The nanobody covered a surface of a Streptomyces DUF4873 domain-containing protein made up of a short helix, with exposed nonpolar side chains, and an adjoining loop rich in histidine and glutamate. All structures and outcomes here were computed, not measured.

Target: MTSRYEGDAVLMAGRLQIPVEAHLVTVDPDGWRGSLRGVPTSRVFDLHDSDVLRLSMPDGQVRQVHMEQASHAHESEFTVVPVSGDGPPPFS

Starting nanobody: EVQLVESGGGLVQPGRSLTLSCAASGFSVSDYVMGWYRQAPGKQRELVAAIYGSNINYADSVKGRFTISRDNAKNSIYLQMNSLRPEDTALYYCAALNLVTWIKYWGQGTQVTVSS

Computed backbone of the complex, before any changes:
């Protein structure tokens, strides 16, 4: 039912934990996607190198996420990471 | 057309220093996330240091000993390696990551050997 989430989350790449602001929506027929804001741009190598990325929600839900291609470059010390996930979203 | 050329590797004694250089062509180093990786024999390639603008991070194993820097006028990045240890022995690679496509480009590597 819930079609979106905007709030705090933690992006996890192995031992690395990055606080982010997640902006997520459900997609038909299954899955969800969105963007994670507040990733230090120098950390994108760690994200790119990780076999599995996870998103941890304030209520304790955890889901695997995948990095998606961006539409345009960011010119900031922080980057917005587009993400997607399969199956149930980490929000309701 | 993207090219990364590393230099500055060599054989050094423990406790000494080396500076690695990476000259880039086909793009501006200020537009990409730039970094140094290393690969020791029998191990996976690992990120050592990364730089974008004023944002820098280091692997825990090199913090306080290694310094990454960028010179936009020379379109180059550097790795200053101080207090070298035998476990720093590896093939060191320059890498560039495109923030739109997530494509990573590699140099051919420069060998650093730390031995008595």

Numbering runs sequentially along each chain, without an antibody scheme, and residues belong to the binder unless assigned to the target. At the outset, Val33, Tyr37, Leu47, Ala50, Ala95, Leu97 and Lys104 surrounded target Phe45. The binder's CDR2 loop hydrogen-bonded around target Ser42, while CDR3 reached the target loop. Each mutant was compared with the working design, the best sequence up to that point.

## Mutant 1

I'd call Asn55 to Ser, Val100 to Thr and Lys104 to Leu a predicted winner for binding. The shorter Ser55 kept the hydrogen bonds to target Ser42 and added others to the target backbone at Thr41 and Glu77. Thr100 lost packing against target His72 and Ala73. Leu104 still lay against target Phe45 and His48, without lysine's salt bridge to target Asp49. No single swap could be credited, and all three were carried forward.

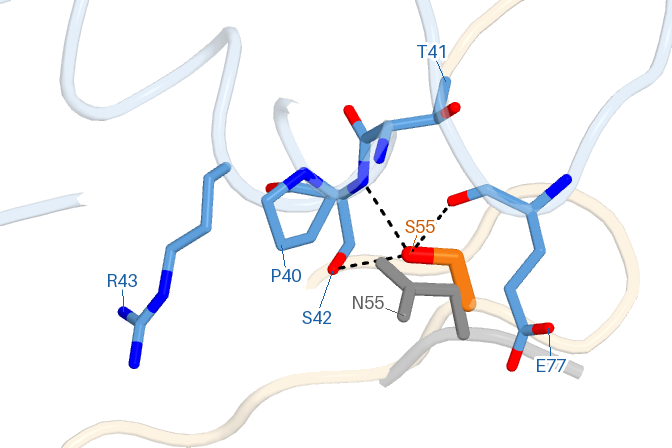
Asn55 to Ser beside target Thr41, Ser42 and Glu77, with the old side chain gray, the new one orange and the target blue. Only one of the repeated predictions is pictured each time, with dashes for its possible hydrogen bonds; the text counts only contacts that most of the models share.

## Mutant 2

Consider Val33 to Leu: predicted affinity was neither raised nor lowered. Both side chains reached from CDR1 to target Thr41, Val44 and Phe45, so the extra carbon found no new partner. Valine stayed.

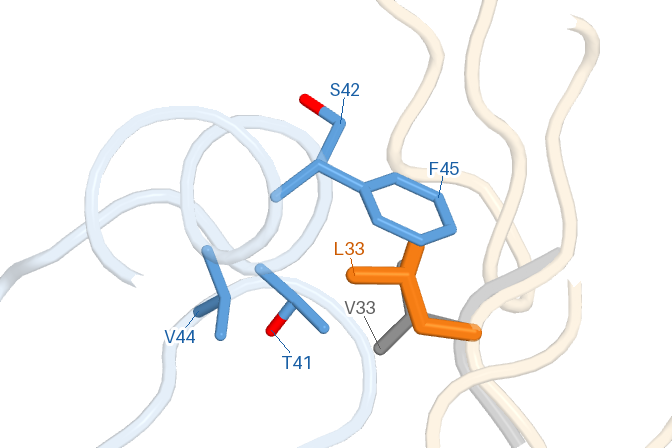
Val33 to Leu beside target Thr41, Val44 and Phe45.

## Mutant 3

The mutant with Ser55 to Asn and Thr101 to Ile lost much predicted affinity. Asn55 still bonded to target Ser42 but not to the backbone of target Thr41. Ile101 made no lasting contact, yet its CDR3 neighbours Thr100 and Trp102 lost backbone hydrogen bonds to target Ala70 and His48, respectively. Either loop could have been responsible.

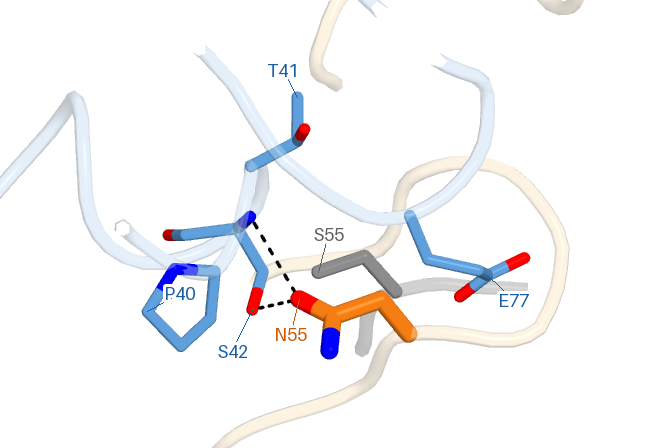
Ser55 to Asn near target Thr41, Ser42 and Glu77.

## Mutant 4

What Ser30 to Lys, Val33 to Ala and Tyr52 to Trp did to predicted binding was reduce it. Lys30 only grazed target Glu75, and Trp52 in CDR2 exchanged packing on target Ser76 for a hydrogen bond to its backbone. Ala33 no longer reached target Thr41 or Val44, which may have left a gap against the helix.

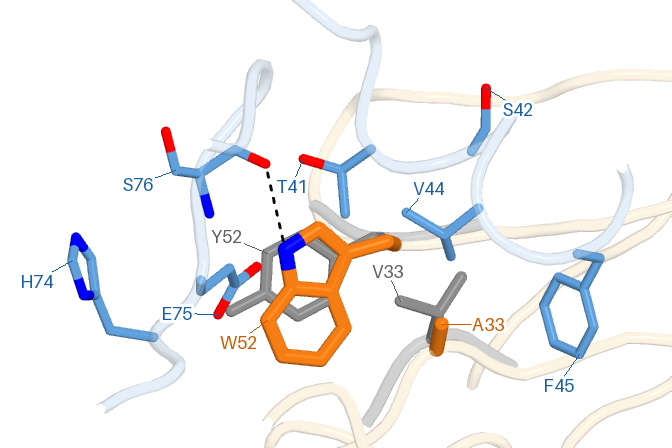
Tyr52 to Trp and Val33 to Ala among target Thr41, Val44, Phe45 and Ser76.

## Mutant 5

With Asn57 to Thr, the binder performed like the working design in the predictions. Threonine kept a hydrogen bond to target Ser42 and packing on target Arg43, but lost asparagine's other hydrogen bonds to that pair. These were apparently dispensable, though Asn57 was retained.

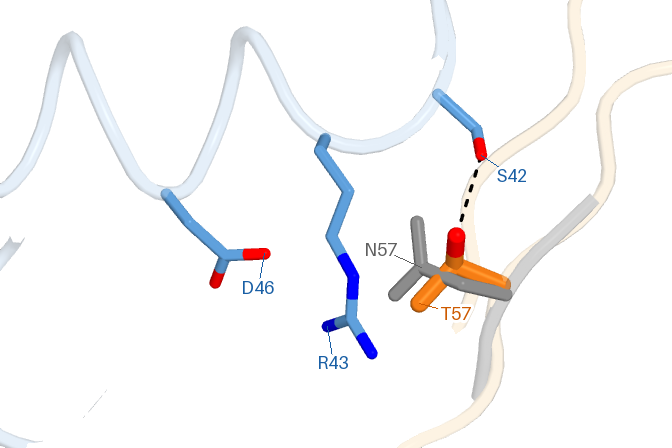
Asn57 to Thr near target Ser42, Arg43 and Asp46.

## Mutant 6

I'd call Ile56 to Asn with Thr100 to Gln a loser for predicted binding. Position 56 scarcely met the target in either form. Gln100 only brushed the target loop, and the backbone hydrogen bond to target Ala70 disappeared, suggesting a less securely seated CDR3.

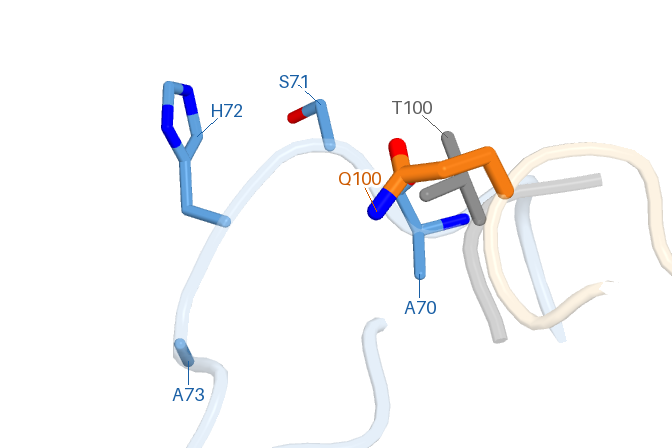
Thr100 to Gln beside target Ala70 through Ala73.

## Mutant 7

Consider Ser55 to Gly with Leu99 to Ile: computed affinity was lowered. Glycine, having no hydroxyl, gave up serine's hydrogen bonds, a plausible cost. Ile99, branched nearer the backbone, kept contact with target Val44 but traded target Thr41 for His74.

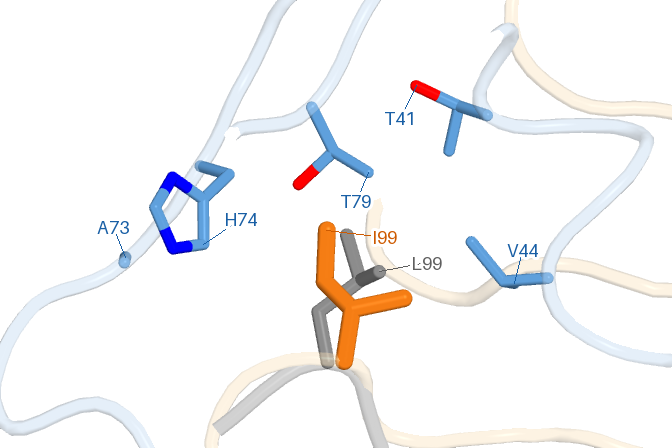
Leu99 to Ile among target Thr41, Val44 and His74.

## Mutant 8

The mutant with Ser55 to Thr and Leu104 to Tyr lost a great deal of predicted affinity. Both swaps added bulk, one where serine had bonded to the start of the target helix, the other where leucine had covered target Phe45 and His48. The complex could not be modelled reliably, so no new contacts explained the loss.

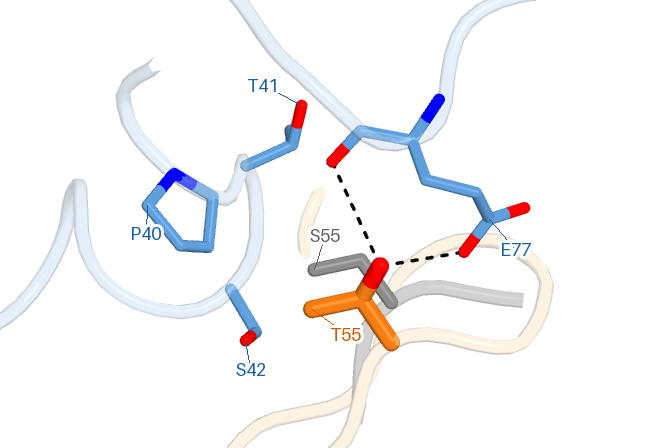
Ser55 to Thr with target Thr41, Ser42 and Glu77.

## Mutant 9

What Val33 to Ser, Ser55 to Arg and Trp102 to Leu did to modelled binding was reduce it sharply. The binder's placement became uncertain. Val33 and Trp102 had both rested on target Val44, and the tryptophan had also touched target Met67 and Val81 and bonded to the backbone of target Glu68. Lost nonpolar surface or crowding by arginine might have contributed.

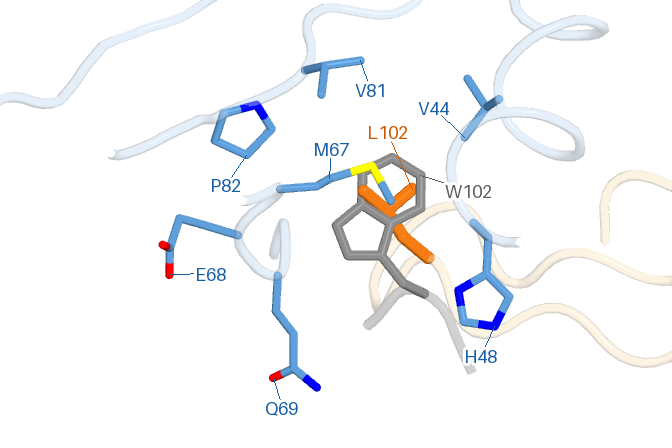
Trp102 to Leu with target Val44, Met67, Glu68 and Val81.

## Mutant 10

With Ala50 to Thr, Thr101 to Leu and Trp102 to Ser, the binder fell far below the working design in predicted binding. No dependable arrangement emerged. Ala50 had sat against target Ser42 and Phe45, where room may be limited, and serine could hardly replace tryptophan's broad ring, but neither cause was isolated.

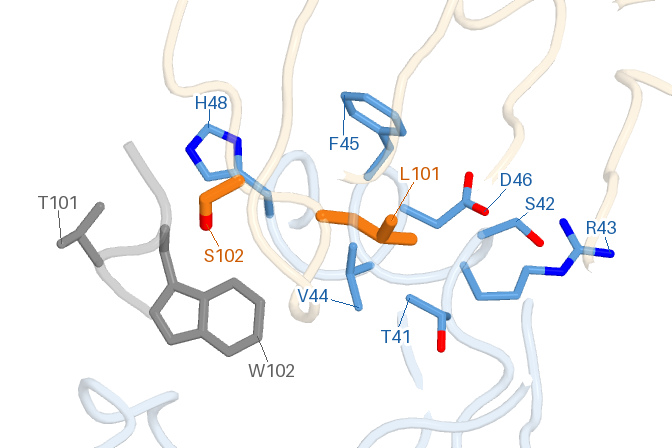
Trp102 to Ser and Thr101 to Leu, laid onto the earlier design's pose, with target Thr41 through Asp46 and His48.

## Mutant 11

I'd call Met34 to Tyr with Ala95 to Val a winner for predicted binding. Position 34 in CDR1 remained at the fringe of target Phe45, while position 95, at the base of CDR3, packed against that ring before and after. Valine's two extra methyl groups may have tightened the fit, although the contacts did not settle this. Both swaps joined the working design.

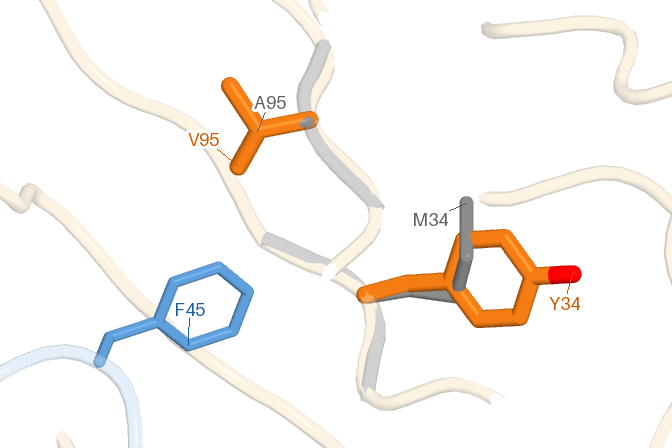
Ala95 to Val and Met34 to Tyr beside target Phe45.

## Mutant 12

Consider Ser55 to Gly, Ile56 to Leu and Leu97 to Asn: expected affinity fell. Glycine again removed serine's hydrogen bonds, and position 56 stayed peripheral. Asn97 in CDR3 lost contact with target His48 and set a polar amide against target Val44 and Phe45, probably a poor match for those oily side chains.

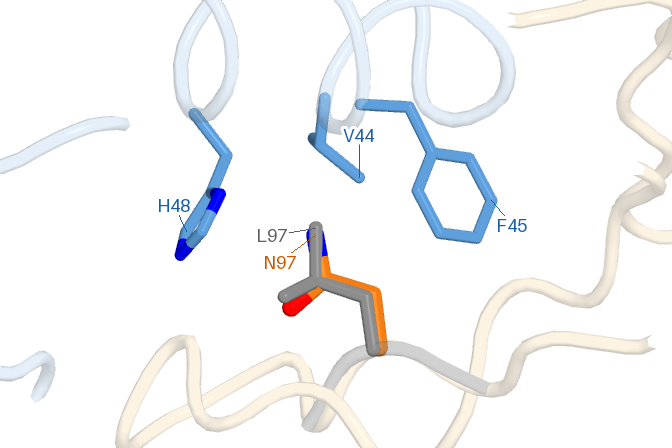
Leu97 to Asn beside target Val44, Phe45 and His48.

## Mutant 13

The Ser55 to Thr mutant lost predicted affinity. Threonine leaned on target Ser42 but made none of serine's hydrogen bonds to target Thr41 and Ser42. Since both residues carry a hydroxyl, the added methyl probably kept that group from lining up with its partners.

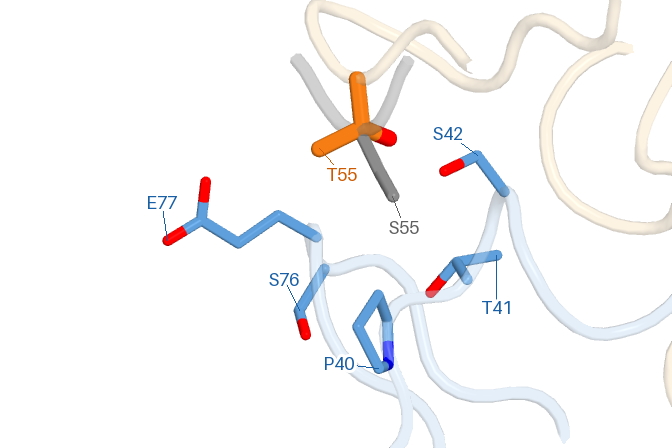
Ser55 to Thr near target Thr41, Ser42, Ser76 and Glu77.

## Mutant 14

What Tyr34 to Phe, Asn57 to Asp and Leu99 to Met did to computed binding was weaken it. Position 34 remained marginal. Asp57 formed a salt bridge with target Arg43 but approached the like charge of target Asp46. Met99 left target Thr41 and Val44 for Ala73. Repulsion and lost helix packing were both plausible costs.

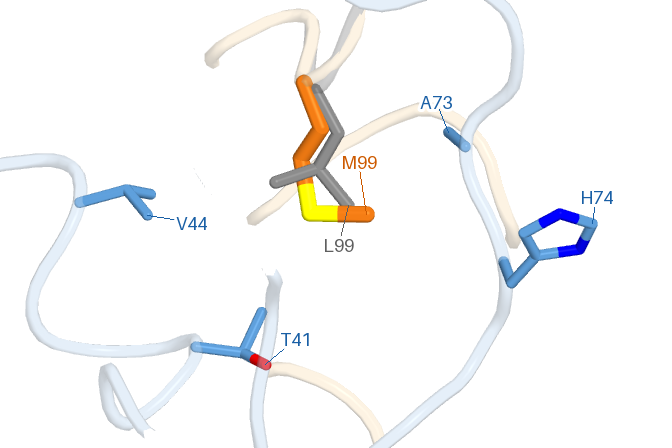
Leu99 to Met among target Thr41, Val44 and Ala73.

## Mutant 15

With Thr100 to Val, the binder outperformed the working design in predicted binding. Threonine had by then only skimmed the target loop. Valine, with a methyl in place of the hydroxyl, restored packing on target His72 and Ala73 and the backbone hydrogen bond to target Ala70. Elsewhere, Ser30 gained a hydrogen bond to target Glu75. This return to the starting residue was kept, and suggested that mutant 1 had improved despite its threonine.

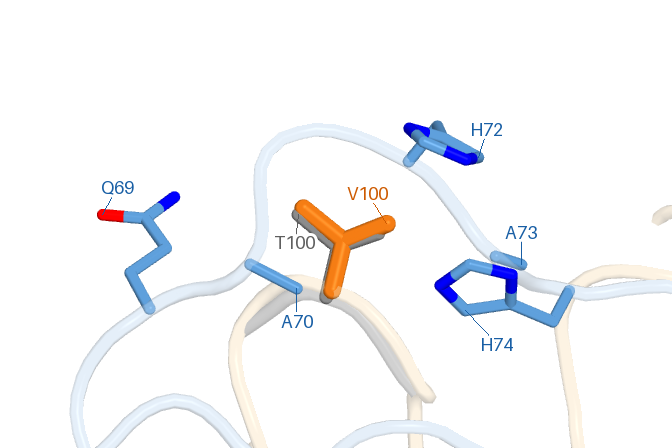
Thr100 to Val beside target Ala70, His72 and Ala73.

## Mutant 16

I'd call Ser55 to Asp, Asn57 to Asp and Leu104 to Arg a heavy loser for predicted binding. Asp55 preserved serine's hydrogen bonds, and Asp57 and Arg104 formed salt bridges with target Arg43 and Asp49, respectively. However, the new aspartates lay near target Glu77 and Asp46, and Val33 lost contact with target Val44. Repulsion and the cost of stripping water from charges may have outweighed the salt bridges.

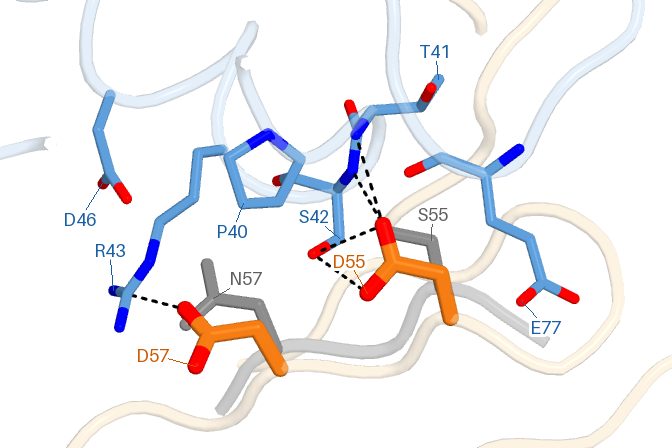
Ser55 to Asp and Asn57 to Asp near target Ser42, Arg43, Asp46 and Glu77.

## What the target favored

Mutant 15 was the best overall, with a confidently modelled interface and far better predicted binding than the start. It carried Met34 to Tyr, Asn55 to Ser, Ala95 to Val and Lys104 to Leu.

Final nanobody: EVQLVESGGGLVQPGRSLTLSCAASGFSVSDYVYGWYRQAPGKQRELVAAIYGSSINYADSVKGRFTISRDNAKNSIYLQMNSLRPEDTALYYCVALNLVTWILYWGQGTQVTVSS

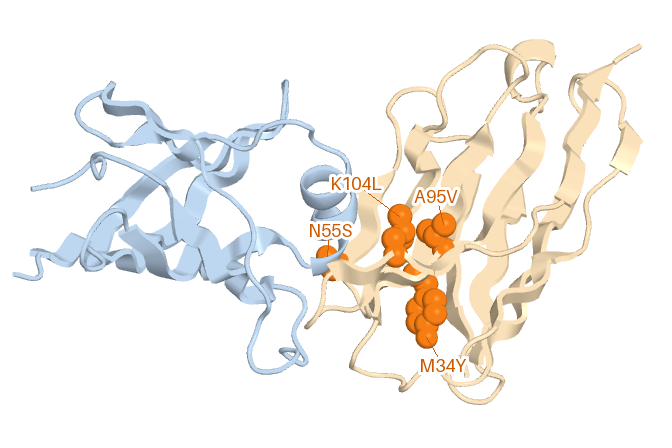
The final complex, with the target pale blue, the binder pale orange and side chains that differ from the start as orange spheres.

The predictions favored a largely nonpolar enclosure for target Phe45, built from Val33, Tyr37, Leu47, Ala50, Val95, Leu97 and Leu104, with Leu99 and Trp102 covering target Val44. Position 33 accepted leucine as well as valine. The clearest preferences, each isolated by a single swap, were for serine over threonine at 55, bonding to target Thr41 and Ser42, and valine over threonine at 100, against target His72 and Ala73. Position 57 suited a neutral polar residue, asparagine or threonine.

The remaining cautions rested on combined swaps and were less certain. The predictions favored leaving Val33 and Trp102 unshrunk, keeping position 97 nonpolar, and avoiding acidic CDR2 side chains near target Asp46 and Glu77, even where a salt bridge was available.